# Nanobody substitutions against endoribonuclease YbeY

The target was endoribonuclease YbeY from Candidatus Mycoplasma haemohominis.

Target sequence: MDNYLERIFLIFLNRFNLINRKLFVEIGIFEADVIRKLNKRYRGKDLETDVLSFPMEPQSGEKLLGAVYFCYSIIENKYEDVLFGFCFLFAHSLLHLIGYEHNEEMFSIQDEIIREVFE

Starting nanobody, numbered sequentially: QVQLQESGGGLVQAGGSLRLSCAASGSLSSFSFVGWYRQAPGKEREFVAGINIIDIEVYADSVKGRFTISRDNAKNTVYLQMNSLKPEDTAVYYCAVSRPRRINIFTPKRPRADYWGQGTQVTVSS

Backbone model:
């Protein structure tokens, strides 16, 4: 799984001409109780969710793009292919970290990234 | 090239409290993960608590509600406040940090750390 998430991030960085910025992303893979606590503390929602994203607003020279935290058990139950589930949600989350809203362009880019990583 | 020095361990009675400190020779804000692990005699080193670069705190189930991790980037120090201590908490406690990579994957089951402290003994008498 780690290799696929790394490839997704590199494909994403290359597509947006960010590869030379030396950006990094943090990924957390947690159980539902941790995700519920994070969702409540930072989003005000006492709920489990499959993924939480925390965009950073980097100043000049800042290297952290943001953090993406997955709920393993929800992804495992929601996706027949767990690896695909993580990759799909990660590509989706990366686009949100740079400010995309849900629209046709975002979904098209997400699909392109996913198709490239599984080739 | 990064040195970590733990302090604050000692002997304490069950139900008591201790505060561990870990001083770093480099900037704590440059690491993707800062955490505490412990190793009891005859057991594997286990995760206790961690804090990431955006101050998200994660705890092992065995210490939730009793331990609190924090850090002070200005002092390059990470802390572990340990309350309601039990004999089962007896261990050598290690401070650990990870360098940032392109992708930094944090999971309690597979923690990775690049630099470790020498450890501090915590002994909880019954």
């Amino acid at each position: 799984m780690d290799n696929y998430l790394e490839r997704i991030f590199l494909i994403f960085l290359n597509r947006f001409n960010l590869i030379n910025r030396k950006l990094f992303v943090e990924i957390g893979i947690f159980e539902a109780d941790v995700i519920r606590k994070l969702n409540k503390r930072y989003r005000g929602k006492d709920l489990e969710t499959d993924v939480l994203s925390f965009p950073m607003e980097p100043q000049s020279g800042e290297k952290l793009l943001g953090a993406v935290y997955f709920c393993y058990s929800i992804i495992e139950n929601k996706y027949e292919d767990v690896l695909f589930g993580f990759c799909f949600l990660f590509a989706h989350s990366l686009l949100h970290l740079i400010g995309y809203e849900h629209n046709e362009e975002m979904f098209s880019i997400q699909d392109e990234i996913i198709r490239e990583v599984f080739e | 090239q990064v040195q970590l020095q733990e302090s604050g361990g000692g002997l304490v009675q069950a139900g008591g409290s201790l505060r561990l400190s870990c001083a770093a020779s480099g900037s704590l804000s440059s690491f993707s993960f800062v955490g505490w692990y412990r190793q009891a005699p005859g057991k594997e080193r286990e995760f206790v608590a961690g804090i990431n670069i955006i101050d998200i705190e994660v705890y092992a189930d065995s210490v939730k509600g009793r331990f609190t991790i924090s850090r002070d980037n200005a002092k390059n120090t990470v802390y572990l406040q340990m309350n309601s201590l039990k004999p089962e908490d007896t261990a050598v406690y290690y401070c650990a940090v990870s360098r940032p990579r392109r992708i930094n994957i944090f999971t309690p089951k597979r923690p990775r750390a690049d630099y470790w402290g020498q450890g501090t003994q915590v002994t909880v008498s019954s």

All structures and binding outcomes described here were computed, not measured.

## Glutamate in place of Asn52, histidine in place of Arg101

These substitutions greatly reduced predicted binding relative to the starting nanobody, which remained the working design. In CDR2, Asn52 had hydrogen-bonded to target Glu26 and Tyr69. Glutamate lost both bonds and put a negative charge beside Glu26, a likely source of repulsion. Position 101, in CDR3, only grazed the target with either side chain.

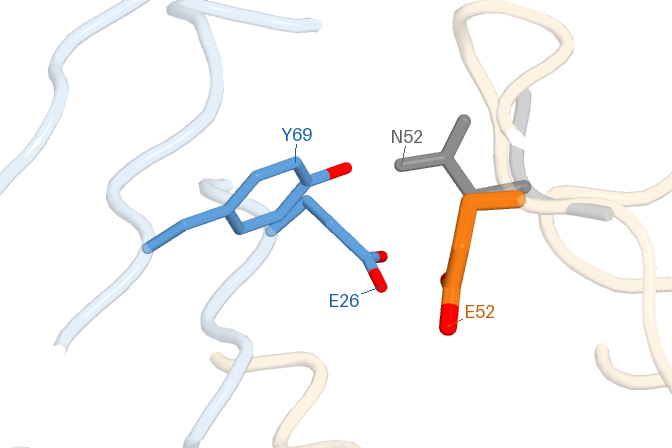
Glutamate (orange) in place of Asn52 (gray), with target Glu26 and Tyr69 (blue). The close-ups each come from a single predicted structure, whose polar contacts are dashed; the discussion ignores those that don't recur across predictions.

## Leucine in place of Arg102, valine in place of Ile103, asparagine in place of Thr107

Predicted binding improved, and this CDR3 variant became the working design. Leu102 kept arginine's contacts with Phe9 and Leu10 on a target helix, though not Leu13; an uncharged side chain plausibly suited that hydrophobic patch. Val103 traded target Leu5 and Phe90 for Val25, and Asn107 settled against target Ile29. No substitution could be credited individually.

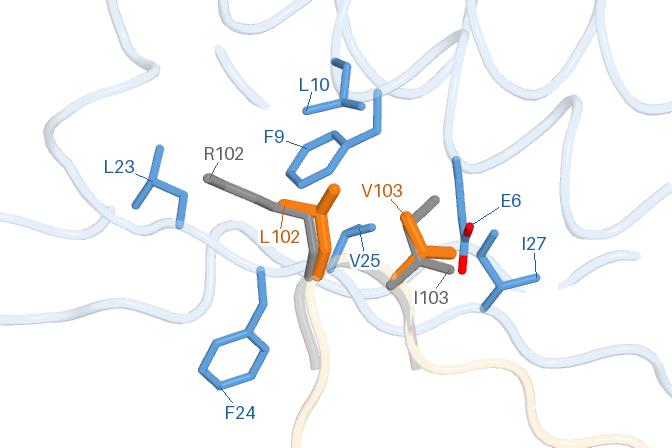
Leucine in place of Arg102 and valine in place of Ile103, with target Phe9, Leu10 and Val25.

## Aspartate in place of Asn52, threonine in place of Ile56, glycine in place of Leu102, phenylalanine in place of Pro108

This combination was predicted to impair binding severely and was dropped. Glycine left no side chain to cover target Phe9 and Leu10, Asp52 lost the hydrogen bond to target Glu26, and Thr56 lost target Tyr42 and Tyr69. Phe108 added contact with target Ile29, but the whole nanobody shifted, obscuring individual effects.

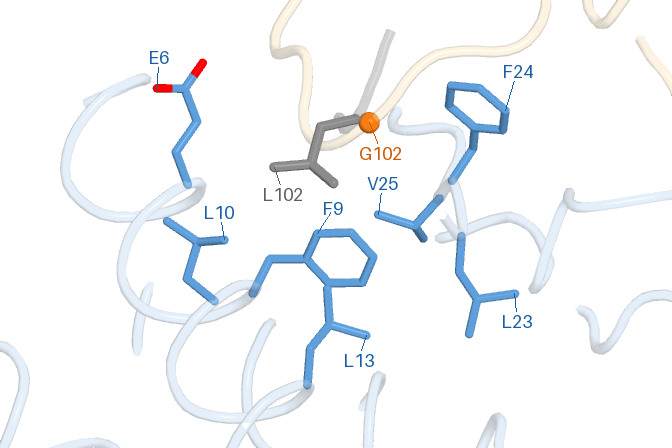
Glycine in place of Leu102, with target Phe9 and Leu10.

## Threonine in place of Ile53, glutamine in place of Val58, leucine in place of Phe106

Predicted binding was reduced, so the working design stood. Thr53 hydrogen-bonded to target Glu26 but gave up isoleucine's hydrophobic contacts with target Phe24 and Leu64, one possible cause. Gln58 and Leu106 both still lay against target Phe30, and position 106 kept its backbone hydrogen bonds.

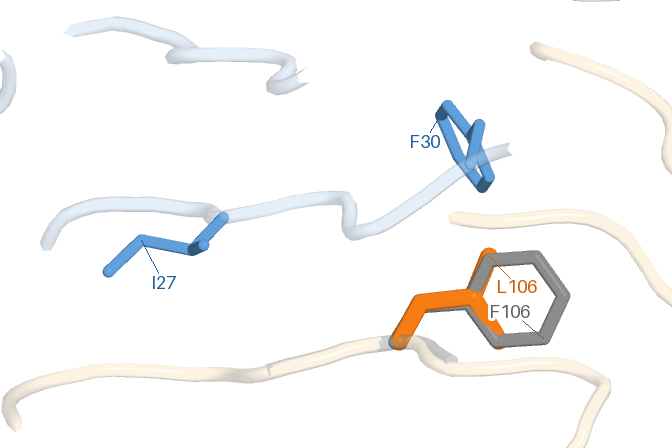
Leucine in place of Phe106, with target Ile27 and Phe30.

## Phenylalanine in place of Asn104

This substitution left predicted binding essentially unchanged and was set aside. Either residue paired backbone to backbone with target strand residues Val25 and Ile27, which may explain the tolerance. The ring gained contact with target Glu26, while binder Ile53 lost its contacts with that residue and target Phe24.

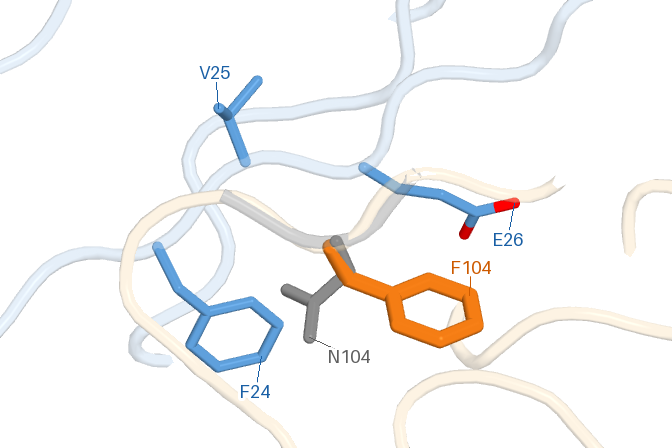
Phenylalanine in place of Asn104, with target Phe24, Val25 and Glu26.

## Leucine in place of Asn52, arginine in place of Ile54, glycine in place of Asp55, phenylalanine in place of Asn104

Together these were predicted to improve binding, and all four were carried forward. Leu52 rested against target Glu26 and Tyr69 without asparagine's hydrogen bonds. Arg54 kept target Phe54, exchanging Met56 and Tyr69 for Ala67. Position 55 made no stable contact before or after, and Phe104 preserved the backbone pairing. Binder Arg110 gained a salt bridge to target Asp2, but the contacts singled out no cause.

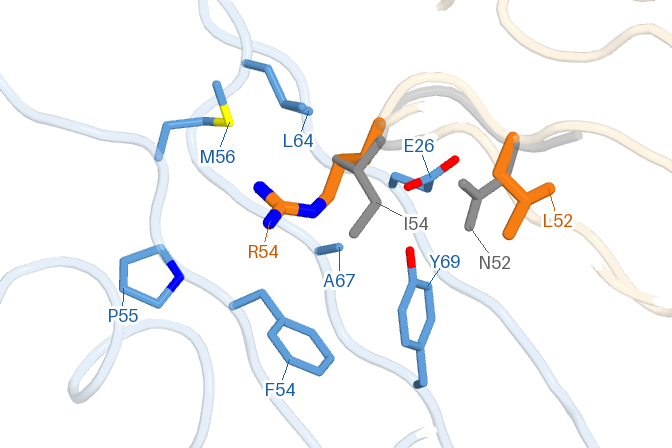
Arginine in place of Ile54 and leucine in place of Asn52, with target Glu26, Phe54 and Tyr69.

## Phenylalanine in place of Leu102, threonine in place of Asn107, leucine in place of Pro108

The variant had reduced predicted binding and was discarded. Phe102 reached target Leu13 as well as Phe9 and Leu10. However, Thr107 and Leu108 only brushed target Ile29 and Phe30, where their predecessors had sat closely. That loosening may have outweighed anything the larger ring offered.

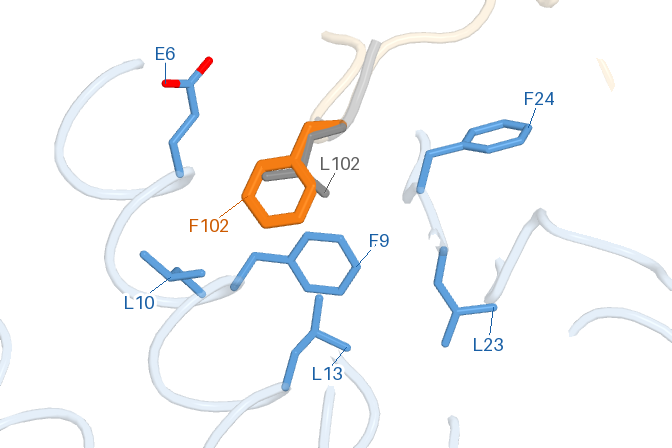
Phenylalanine in place of Leu102, with target Phe9, Leu10 and Leu13.

## Methionine in place of Ile53

Predicted binding was about the same with methionine, and isoleucine stayed. Met53 retained contact with target Leu64 and the backbone hydrogen bond to target Glu26, although packing against Phe24 and Glu26 lapsed. Another hydrophobic side chain apparently sufficed here.

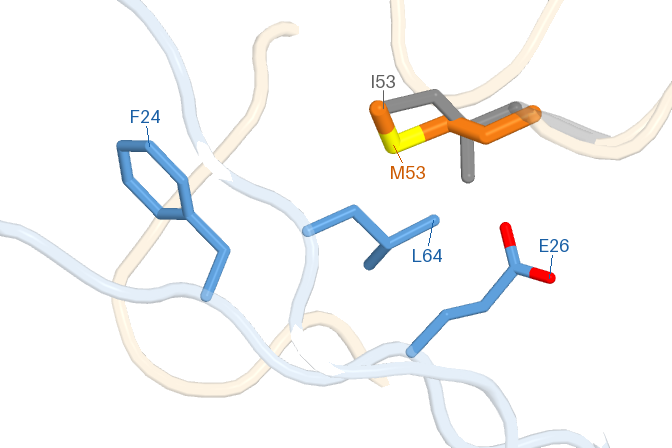
Methionine in place of Ile53, with target Phe24, Glu26 and Leu64.

## Aspartate in place of Leu102, glutamate in place of Phe104, methionine in place of Phe106

A large reduction in predicted binding ruled this variant out. All three positions kept their backbone hydrogen bonds, pointing to the side chains as the cause. Asp102 lost target Leu10 and brought charge against hydrophobic Phe9, while Glu104 may have been repelled by target Glu26. Met106 still touched target Phe30.

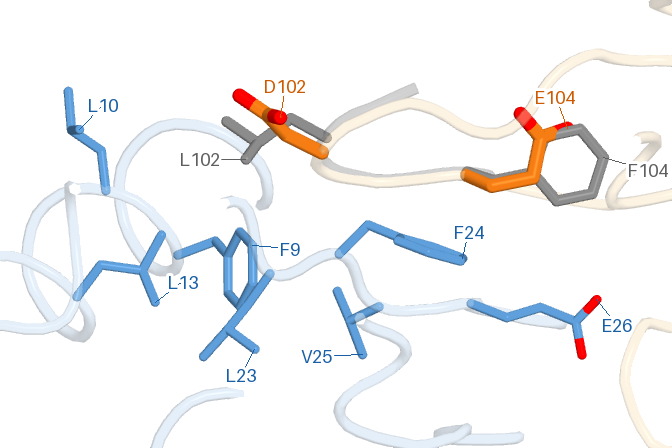
Aspartate in place of Leu102 and glutamate in place of Phe104, with target Phe9, Leu10 and Glu26.

## Tryptophan in place of Arg54

Tryptophan improved predicted binding and entered the working design. Arginine had contacted target Phe54 and Ala67. Trp54 kept both, added target Tyr42, Met56, Leu64 and Tyr69, and made a backbone hydrogen bond to target Glu26. Its broad ring probably filled this aromatic, hydrophobic site more completely. Because nothing else was substituted, the gain could be assigned to this position.

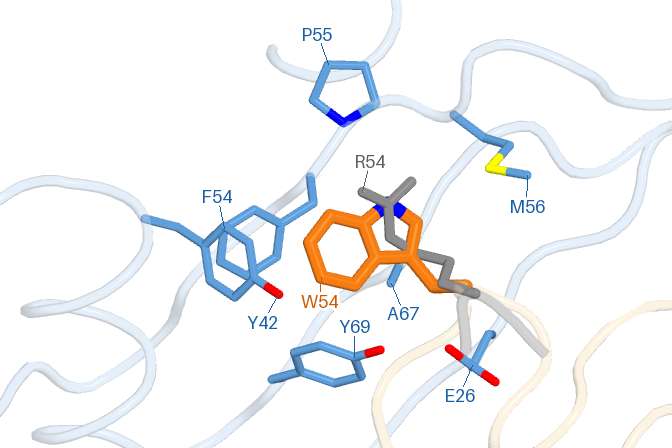
Tryptophan in place of Arg54, with target Tyr42, Phe54, Met56 and Tyr69.

## Proline in place of Ile56, leucine in place of Val103

The pair was predicted to impair binding and was not kept. Pro56 held target Leu38 but lost Tyr69, and nearby binder Ile53 lost packing against target Glu26 and Leu64, suggesting that proline reshaped CDR2. Leu103 reached target Leu5 and Phe90 at the expense of Val25; its own effect was unclear.

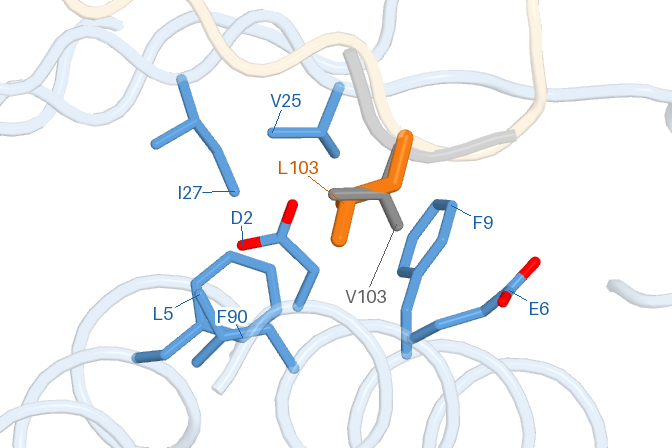
Leucine in place of Val103, with target Leu5, Val25 and Phe90.

## Alanine in place of Leu52, valine in place of Leu102

With these smaller side chains, predicted binding was sharply reduced, and both leucines stayed. Ala52 scarcely reached target Glu26. Val102 kept target Phe9 and its backbone bond but lost target Glu6 and Leu10. Hydrophobic character alone seemed insufficient: leucine's length probably mattered at one or both sites.

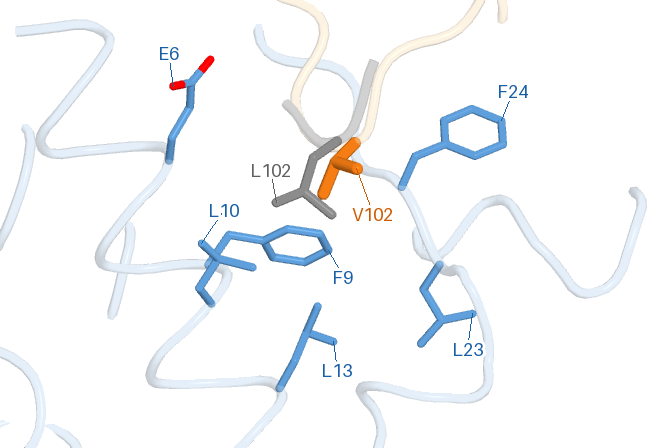
Valine in place of Leu102, with target Glu6, Phe9 and Leu10.

## Isoleucine in place of Phe104, proline in place of Ile105, alanine in place of Pro108

These substitutions were predicted to impair binding greatly and were dropped. The nanobody could not be placed reliably on the target, so the new contacts were unknown. Ile105 had sat between two residues whose backbones paired with target Val25, Ile27 and Ile29. Proline restricts backbone geometry and may have distorted that stretch.

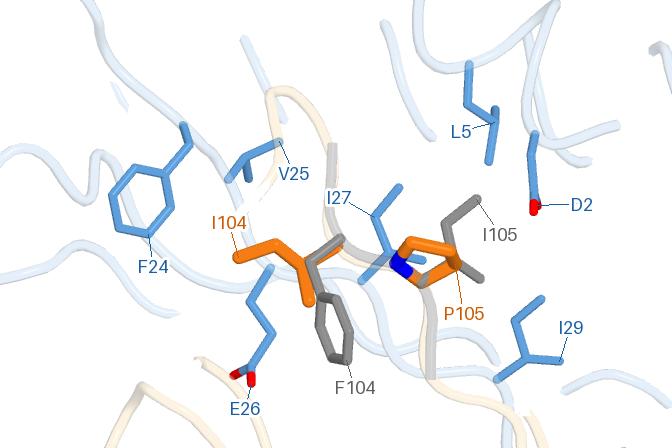
Isoleucine in place of Phe104 and proline in place of Ile105, with target Val25, Ile27 and Ile29.

## Lysine in place of Arg101

Lysine made no appreciable difference to predicted binding, and arginine was retained. Both positively charged residues merely skimmed target Phe24, consistent with a minor role at the interface.

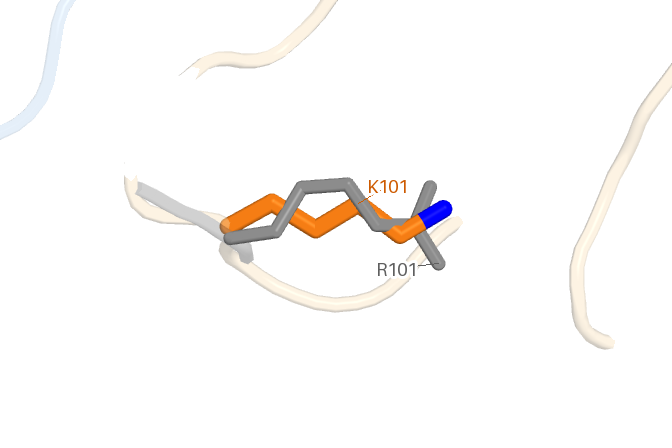
Lysine in place of Arg101, with no target residue near enough to draw.

## Leucine in place of Ile53, arginine in place of Pro100

Predicted binding was improved, and both substitutions joined the working design. Pro100 had made no lasting contact, whereas Arg100 lay against target Phe24 and formed a salt bridge with target Glu62. Leu53 preserved contact with target Phe24 and Leu64 and the backbone bond to Glu26. The arginine contacts offered a plausible explanation, but neither substitution was tried alone.

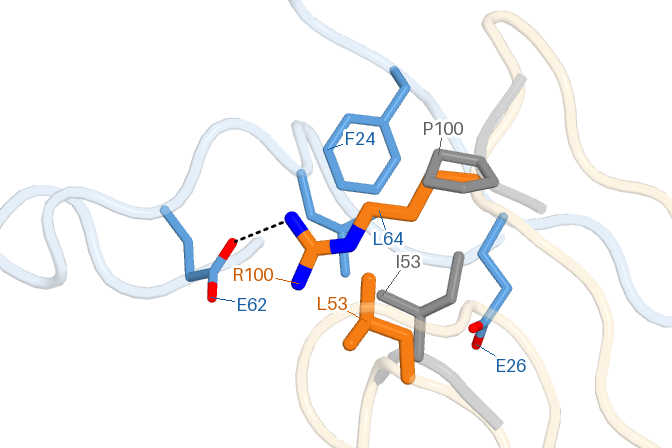
Leucine in place of Ile53 and arginine in place of Pro100, with target Phe24, Glu62 and Leu64.

## Tyrosine in place of Trp54, glutamine in place of Arg100

This variant showed much reduced predicted binding and was rejected. The smaller Tyr54 touched target Met56 but lost Tyr42, Leu64 and Tyr69. Neutral Gln100 could not form the salt bridge to target Glu62 and hardly met Phe24. Either loss, or both, could have been responsible.

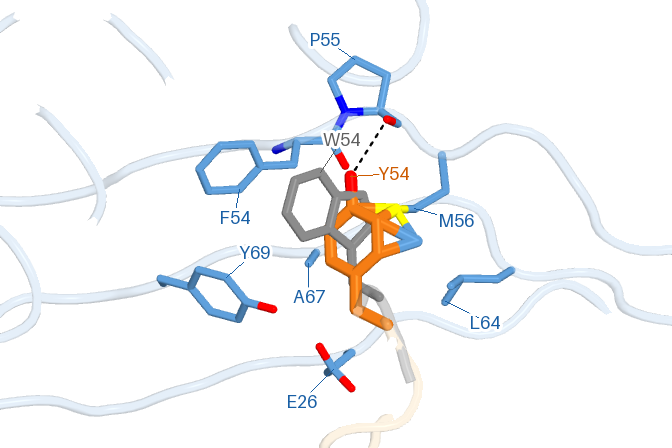
Tyrosine in place of Trp54, with target Phe54, Met56, Leu64 and Tyr69.

## The final design and what the predictions favored

The best design overall was the variant that added Leu53 and Arg100 to Leu52, Trp54, Gly55, Leu102, Val103, Phe104 and Asn107. Its predicted binding was greatly improved over the start, and its interface was modelled with confidence.

Final sequence: QVQLQESGGGLVQAGGSLRLSCAASGSLSSFSFVGWYRQAPGKEREFVAGILLWGIEVYADSVKGRFTISRDNAKNTVYLQMNSLKPEDTAVYYCAVSRRRLVFIFNPKRPRADYWGQGTQVTVSS

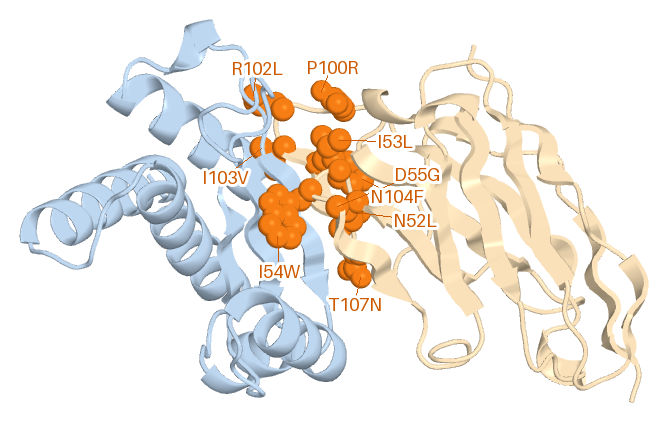
The final complex, with the target pale blue, the binder pale orange and substituted side chains as orange spheres.

The predictions favored a CDR3 whose backbone at positions 102, 104 and 106 paired with the target strand from Val25 to Ile29. Leucine at 102 covered target Phe9 and Leu10, and arginine at 100 reached target Glu62. In CDR2, the clearest preference was for tryptophan at 54, among the target's aromatic residues, flanked by medium-sized hydrophobic side chains at 52, 53 and 56.

The features to avoid, all inferred from combined substitutions, were acidic residues at binder positions 52, 102 and 104, side chains too short to reach at 52 and 102, threonine at 53 or 56, and proline at 56 or 105.